# Side-chain requirements of a minibinder against a bacterial SnoaL-like domain-containing protein

The site on this bacterial SnoaL-like domain-containing protein poses a problem of mixed chemistry. Aromatic and aliphatic side chains lie beside charged and amide groups, so a binder must cover nonpolar surface without stranding polar atoms away from water or a partner.

Target sequence: MIPSRSDEGCCLAAFFVRDVQSLLKFKDYDYRYPQDGATQVRKMDLQENKRNAIAFYETAYRGNPRKAVEDYVGDEYIQHNPLVGNGPEAFIEYFERMQNEYPDKDITFVRAIAEGNLVALHTHQTWPNDIEYVTMDFFRFDHNGKIVEHWDALQEIPKETLNGHTMY

Starting sequence of the 75-residue minibinder: SGRFSREVREAALAAGAFPQDLLRIMNLARPIRNYPGPLTPETLRRIFEERGSTKSDKQLERFAAIAEAYKKEAQ

The two are predicted to dock like this:
């Protein structure tokens, strides 16, 4: 079979490897550490990053945002939610207000994925009067496994759906 | 989508609103936009109670500020 010495197997190997990797392009910030993000990404503990993102958010949502910052946040906390101030003290103020005004809420972590220095969380939240939300959150980790940046999007779960499925 | 007018965002920030508060207002957009009079805390209490939702006085003040900005934007 083969030993068609014109190296036909060589052609197949080249076909698979280079095309996929060259098509994966991300913003510089997603893989800026190190210059070849693939090398430093492989040194991060992705399972620990997922656990820490979940523990961070759960601790904050359960009314302990100062402890969440102390245990999980690094030298900065860059916030992209337009209703939250930048930095760890603004995060603490925001979640302390939330606990005071909405103490009867719950959060469930439906899915978590990690790649490179990012963790994405899918949360399901139940708020007073049976109002439900989903959130999609990204957290960026530094080289010490600490959280340093956050983005999110939120949606209220409607009572009626076209597909009959939940959002979680 | 996730883009609010400057006026709605400023009202939300001044009121100390959470994103969940904005989503609640957006999901009541038609009752709010079509309300014939001013959207006061008392008016919003009635709107929420008709939908099985009880809000504190502080929450109603926040919602009233956001709802008025939202209604004006519809103009």
């Amino acid at each position: 079979m083969i030993p068609s010495r014109s190296d036909e197997g060589c052609c197949l190997a080249a076909f698979f490897v280079r095309d996929v990797q060259s098509l994966l392009k991300f913003k510089d910030y997603d893989y800026r550490y190190p210059q070849d993000g693939a090398t430093q990404v492989r040194k991060m503990d992705l399972q620990e990053n997922k656990r820490n993102a979940i523990a961070f958010y759960e601790t904050a949502y359960r009314g302990n945002p100062r402890k969440a910052v102390e245990d999980y946040v690094g030298d900065e906390y860059i916030q992209h939610n337009p209703l939250v101030g930048n930095g760890p003290e603004a995060f603490i103020e925001y979640f302390e207000r939330m606990q005071n005004e909405y103490p009867d809420k719950d959060i469930t972590f439906v899915r978590a994925i990690a790649e490179g220095n990012l963790v994405a969380l899918h949360t399901h939240q139940t708020w007073p009067n049976d109002i439900e939300y989903v959130t999609m959150d990204f957290f960026r980790f530094d080289h010490n496994g600490k959280i340093v940046e956050h983005w999110d999007a939120l949606q209220e779960i409607p009572k009626e759906t076209l597909n009959g499925h939940t959002m979680y | 989508s996730g883009r609010f007018s400057r006026e709605v965002r400023e009202a939300a920030l001044a009121a100390g609103a959470f994103p969940q508060d904005l989503l609640r207002i957006m999901n009541l957009a038609r009752p709010i936009r079509n309300y014939p009079g001013p959207l006061t805390p008392e008016t919003l209490r009635r709107i929420f109670e008709e939908r099985g939702s009880t809000k504190s006085d502080k929450q109603l003040e926040r919602f009233a500020a956001i709802a008025e900005a939202y209604k004006k934007e519809a103009q």

All structures and outcomes described here are computed from models of the interface, and none is measured.

In the starting model, binder F18 sits in the loop before helix 2 and lies against target Y94, R97, M98 and Y102. Binder helix 2 crosses the target strands bearing W127, Y133 and L154, while a later loop and helix 4 reach target N129, E101 and Y102. Each design derives from the parent sequence, meaning the best one so far. Substitutions always refer to the binder, and their contact partners to the target.

## Helix 2 and its flanking contacts

Design 1 is L13F+Q20H+N27L. In helix 1, L13 rests on target L83. In helix 2, Q20 lies against W127 and Y133, with a backbone hydrogen bond to the latter, and N27 hydrogen-bonds to E156. The result is a large predicted loss, and the binder cannot be placed reliably. Leucine cannot replace the asparagine's hydrogen bond, and the two new rings may fit poorly.

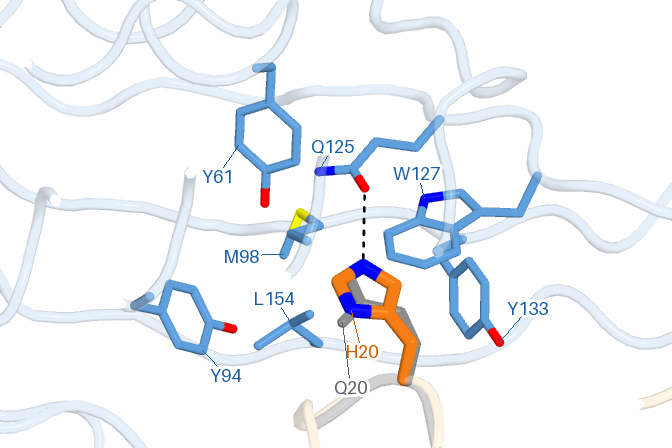
Q20H among target residues including W127 and Y133, with the old side chain gray, the new one orange and the target's residues blue. Here and below, any dashes link polar atoms that lie close in one sampled model; a bond that most other predictions lack is treated as absent in the text.

Design 2, L23I+R24G+R62K, alters a leucine touching target Y133, L154 and Q155, and arginines salt-bridged to E156 (R24, which also touches I131) and E101 (R62). Predicted affinity is lower. I23 keeps the leucine's partners and adds E156, and K62 preserves its salt bridge. G24, however, makes no lasting contact, and binder N27 loses its bond to E156. Leaving that glutamate without these polar partners may explain the loss.

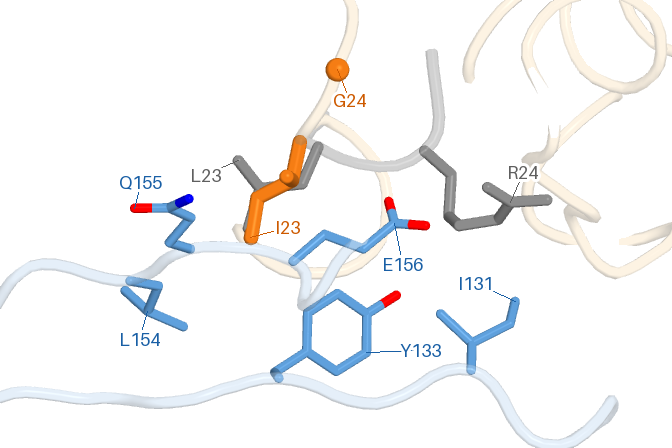
L23I+R24G beside target I131, Y133, L154 and E156.

Design 3 carries A17M+R62Y+F63V. A17 and F63 only graze target L83 and Y102, respectively, whereas R62 in helix 4 pairs with E101. The modelled interaction gets weaker. M17 remains marginal, Y62 and V63 hold no steady contact, and the binder's hydrogen bonds to N129 disappear. The salt bridge may help position both helix 4 and the preceding loop.

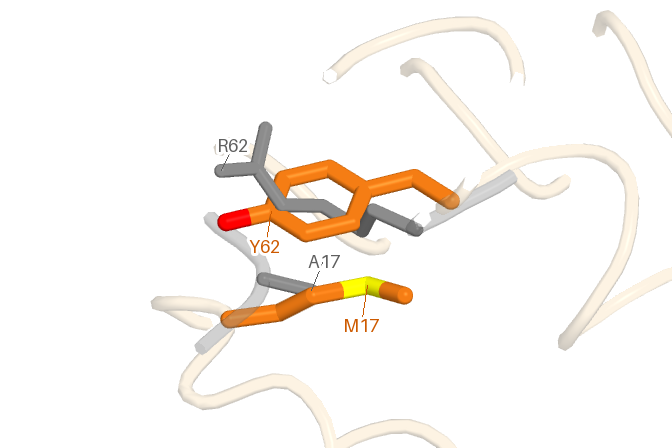
R62Y+A17M, with the old binder laid onto the new pose and no target residue near enough to draw.

In design 4, A17R+L22Y+R24H replaces two small or aliphatic neighbors of target L83 and the arginine reaching I131 and E156. The combination is computed to be strongly unfavorable. No dependable arrangement emerges, so crowding around L83 is only a possible explanation.

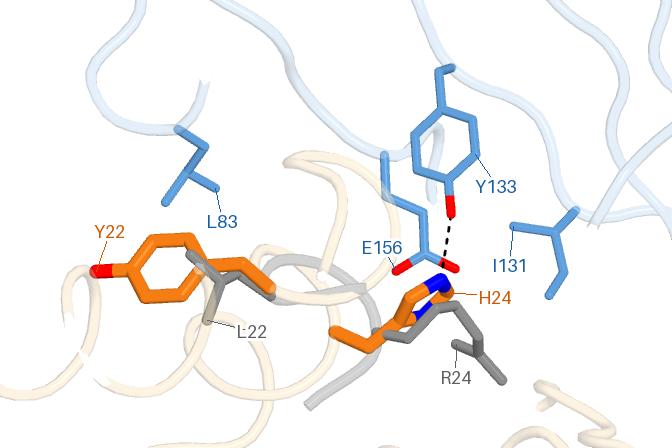
R24H+L22Y with target L83, I131, Y133 and E156.

## The loop before helix 2 and the aromatic patch

Design 5, F18S+L23R+T54V, changes the ring lying against target Y94 and M98, the leucine on Y133 and L154, and a threonine with a backbone hydrogen bond to N129. Predicted affinity is far lower, and the binding mode is unresolved. Exchanging two nonpolar contacts for a small hydroxyl group and a charge probably sacrifices hydrophobic burial.

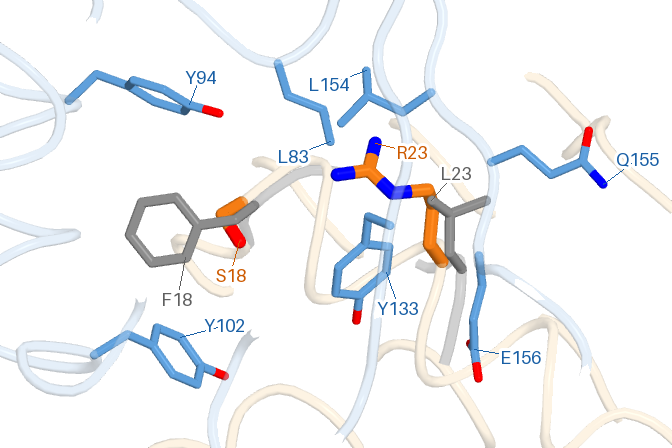
F18S+L23R laid onto the earlier design's pose, near target Y94, Y102, Y133 and L154.

Design 6 combines L13I+G16E+Q20S, at positions touching target L83, R97 and the W127/Y133 pair, respectively. It is predicted to weaken binding greatly and yields no trustworthy complex. G16 meets R97 through a backbone hydrogen bond, and its loop may need a conformation that glycine adopts more easily than glutamate, although that substitution is not isolated.

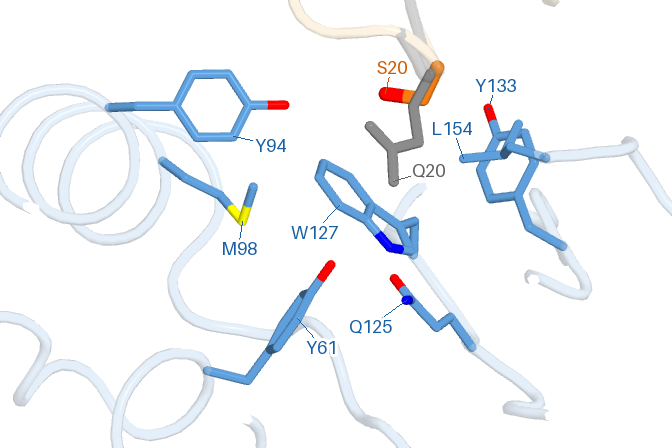
Q20S surrounded by target Y94, M98, W127 and Y133.

Design 7, D21S+R24A+N27E, alters the polar residues of helix 2: D21 hydrogen-bonds to target Y102, and R24 and N27 both engage E156. A predicted loss follows, with the binder's position uncertain. Removing a positive charge while adding a negative one near E156 could turn attraction into repulsion.

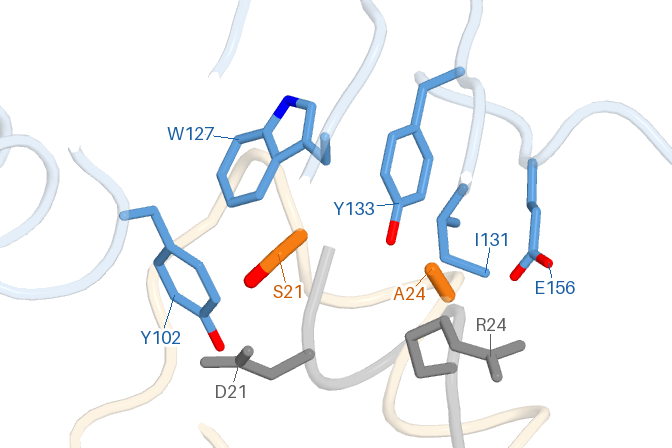
R24A+D21S laid onto the earlier design's pose, beside target Y102, I131 and E156.

Design 8 introduces F18M+Q20F+R24K. In the parent sequence, F18 covers the target helix around M98, Q20 meets W127 and Y133, and R24 pairs with E156. The modelled interaction gets much weaker and has no well-defined geometry. Hydrophobicity at 18 and charge at 24 are conserved, which suggests that side-chain shape matters somewhere among these positions.

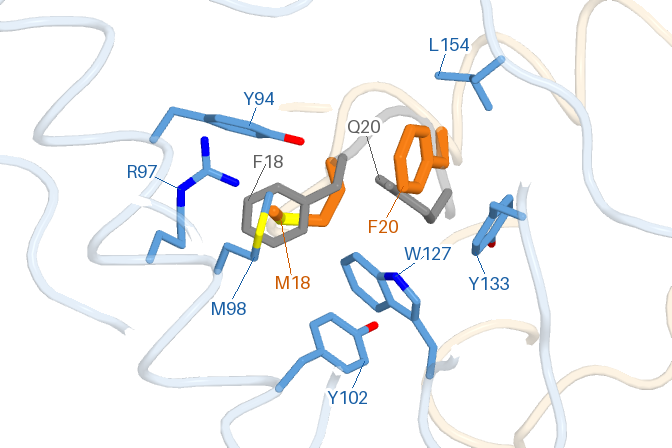
F18M+Q20F against target Y94, M98, Y102 and W127.

## Helix 2 along the target strands

Design 9, Q20E+R24V+R62E, replaces the glutamine beside target W127 and the arginines paired with E156 and E101. The predicted loss is large, and no credible placement is found. A likely cause is electrostatic, since two acids arrive and two bases leave opposite a surface that already carries glutamates.

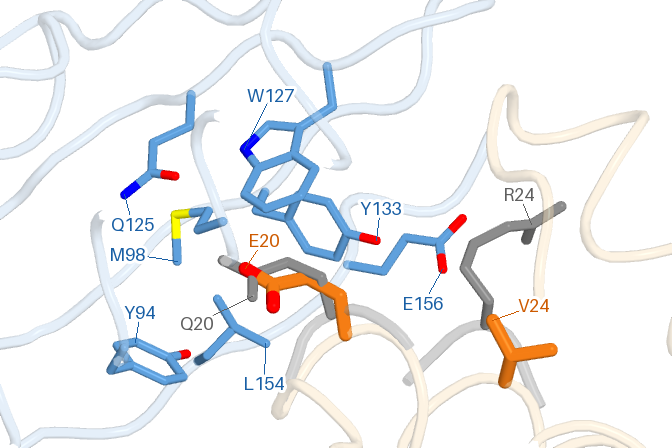
Q20E+R24V near target W127, Y133, L154 and E156.

Design 10 is Q20E+R24Q+E73L. It again changes the partners of target W127 and E156, along with E73, a helix 4 residue without a stable target contact. Predicted affinity is again much lower, with no settled pose. Keeping R62 is thus insufficient, and a carboxylate at 20 may be costly to desolvate among aromatic rings.

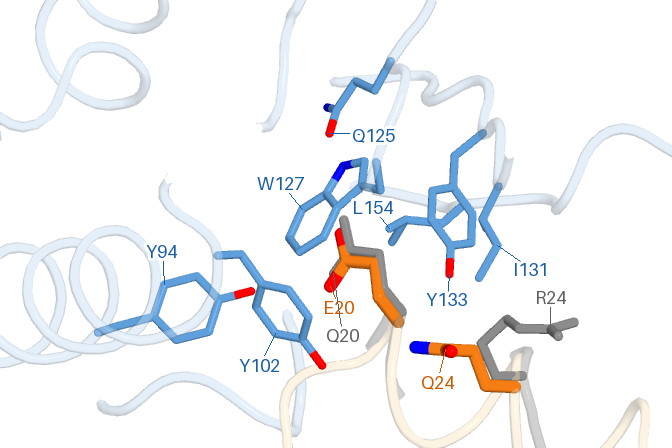
Q20E+R24Q with target Y102, W127, I131 and Y133.

In design 11, F18Y+Q20Y+L22M changes the residues lying on target M98, W127 and L83, respectively. The set is computed to be unfavorable, and its contacts cannot be assigned with confidence. The added hydroxyl at 18 or the bulky ring at 20 may be hard to accommodate.

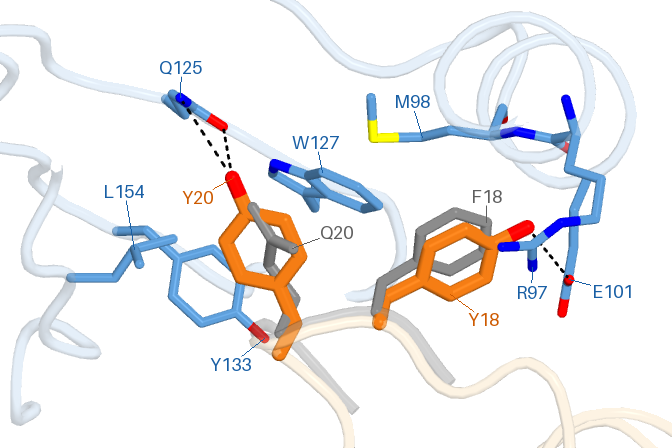
F18Y+Q20Y beside target R97, M98, W127 and Y133.

Design 12, L13Y+F18G+Q20F, replaces the helix 1 contact with target L83, the ring spanning Y94 to Y102, and the glutamine on W127 and Y133. It is predicted to weaken binding sharply, leaving the orientation undetermined. Glycine removes the side chain at 18 entirely, and a ring at 20 apparently does not compensate.

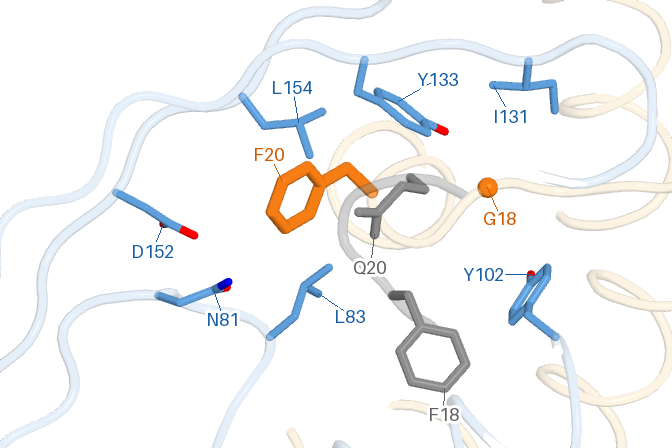
Q20F+F18G with target L83, Y102, Y133 and L154.

Design 13 carries L13I+L23H+R24L. The original residues touch target L83 (L13), Y133, L154 and Q155 (L23), and I131 and E156 (R24). The modelled interaction gets far weaker, without a reliable structure to show why. Histidine may be too polar for the surface under position 23. The starting design remains the parent sequence.

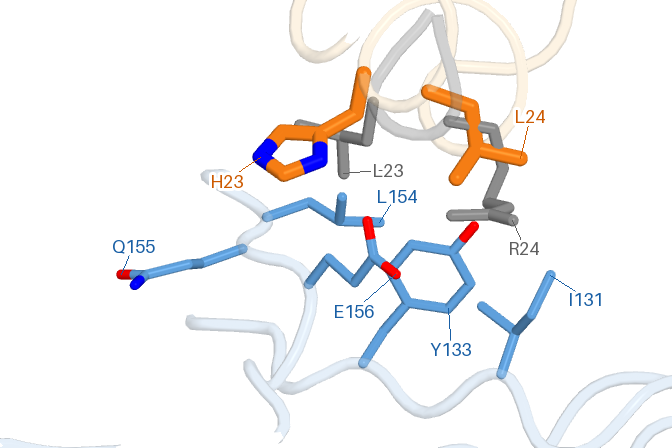
L23H+R24L over target I131, Y133, L154 and E156.

Design 14 carries L23F+R24Q+S53F. L23 lies on target Y133, L154 and Q155, R24 reaches I131 and E156, and loop residue S53 hydrogen-bonds to N129. Predicted affinity is higher, and this design becomes the parent sequence. F23 keeps the leucine's partners and extends to I131 and E156. Q24 stays on I131 and trades the salt bridge for a hydrogen bond to the N129 backbone, while F53 leans on N129 and D130. Binder Q20 also shifts from Y133 toward Y102 and P128. Broader coverage of the strands plausibly outweighs the lost charge pair, though the three contributions cannot be separated.

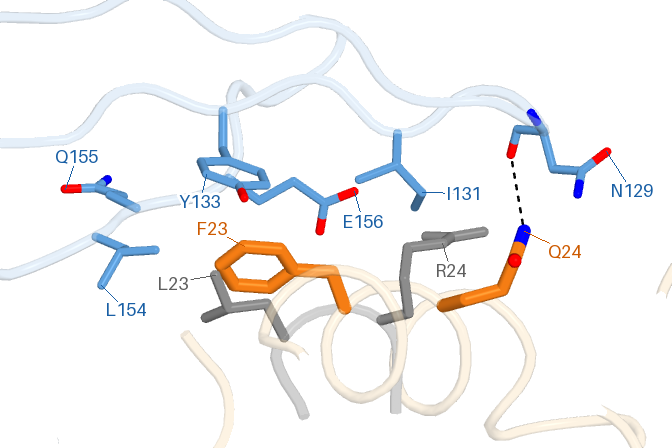
L23F+R24Q over target N129, I131, Y133 and E156.

## Around target W127 and the N129 loop

Design 15 adds E10R+L13I+Q20V. E10 in helix 1 has no persistent partner, and L13 touches target L83. Q20 now sits among Y102, W127 and I131, hydrogen-bonding to Y102 and the P128 backbone. The outcome is a predicted gain, and all three substitutions are carried forward. R10 remains unengaged, I13 meets P82, and V20 retains the nonpolar contacts while binder Q24 takes over the bond to Y102. A compact side chain may suit position 20 in this arrangement. L13I also appears in two unfavorable designs, so its own effect is unclear.

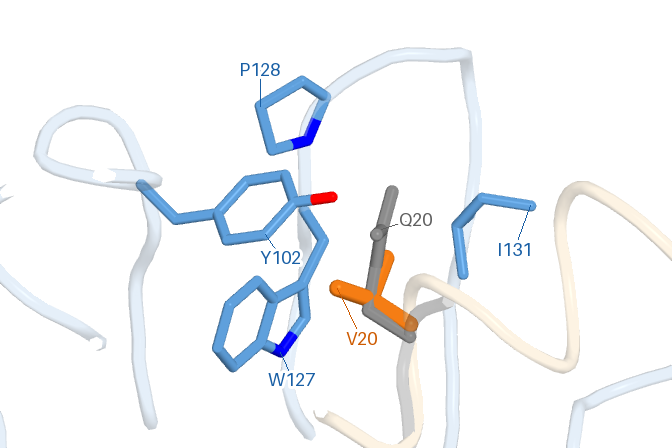
Q20V among target Y102, W127, P128 and I131.

Design 16 is V20S+Q24V+K55S. V20 touches target Y102, W127 and I131, Q24 bonds to Y102 and rests against N129 and I131, and loop residue K55 hydrogen-bonds to N129. The modelled interaction gets stronger, making this the parent sequence. S20 keeps only W127, V24 keeps only I131, and S55 disengages, as does binder I13. Elsewhere, binder F18 reaches W127, T54 gains a backbone hydrogen bond to N129, and R62 bonds to Y102. The substituted residues' own contacts do not explain the gain, but smaller side chains may let their neighbors settle closer. Serine at 20 also occurs in design 6, so the accompanying sequence evidently matters.

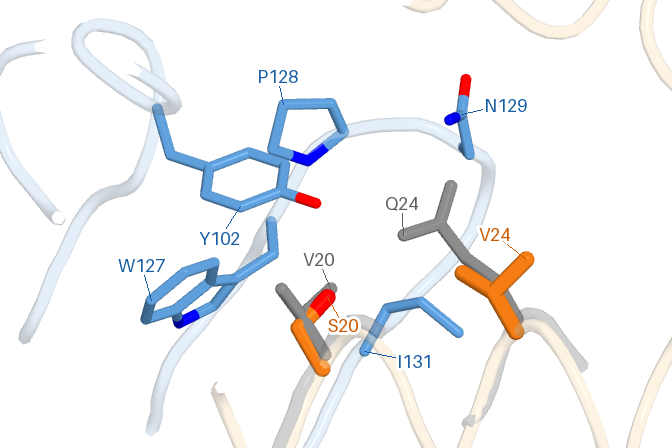
V20S+Q24V beside target Y102, W127, N129 and I131.

Design 17, F18V+F23Y+T54S, changes the ring touching target Y94, R97, M98, Y102 and W127, the ring on I131, Y133 and E156, and the threonine bonded to N129. It is computed to be highly unfavorable, with no convincing bound arrangement, and is not retained. Valine is probably too short to span the surface under F18, although the other substitutions may contribute.

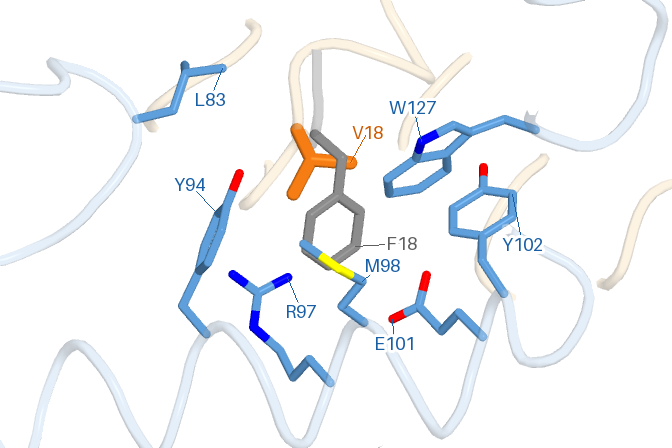
F18V laid onto the earlier design's pose, with target Y94, R97, M98, Y102 and W127.

## The interface as a whole

Design 16 is the best overall, with predicted affinity far higher than at the start. It carries E10R+L13I+Q20S+L23F+R24V+S53F+K55S.

Final sequence: SGRFSREVRRAAIAAGAFPSDLFVIMNLARPIRNYPGPLTPETLRRIFEERGFTSSDKQLERFAAIAEAYKKEAQ

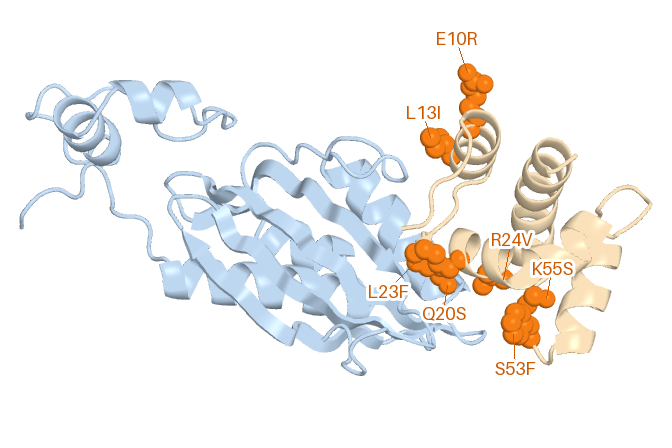
The whole final complex, with the target pale blue, the binder pale orange and side chains that differ from the start as orange spheres.

The predictions favor two phenylalanines on the binder: F18 across the target helix and W127, and F23 over I131 and Y133. Between them, binder P19 covers target L83 and L154. In this setting, position 20 suits a compact residue such as serine or valine, and position 24 can meet I131 with valine and needs no positive charge.

Polar contacts surround this center. The favored binder keeps G16 for its backbone bond to target R97, D21 for Y102, N27 for E156, T54 for N129, Q59 for the E101 backbone, and a positive residue at 62 for the E101 side chain.

Because substitutions always come in groups, the cautions are inferences. The predictions argue against replacing binder F18, placing a ring or glutamate at 20, putting histidine or arginine at 23, and adding acids opposite target E101 or E156.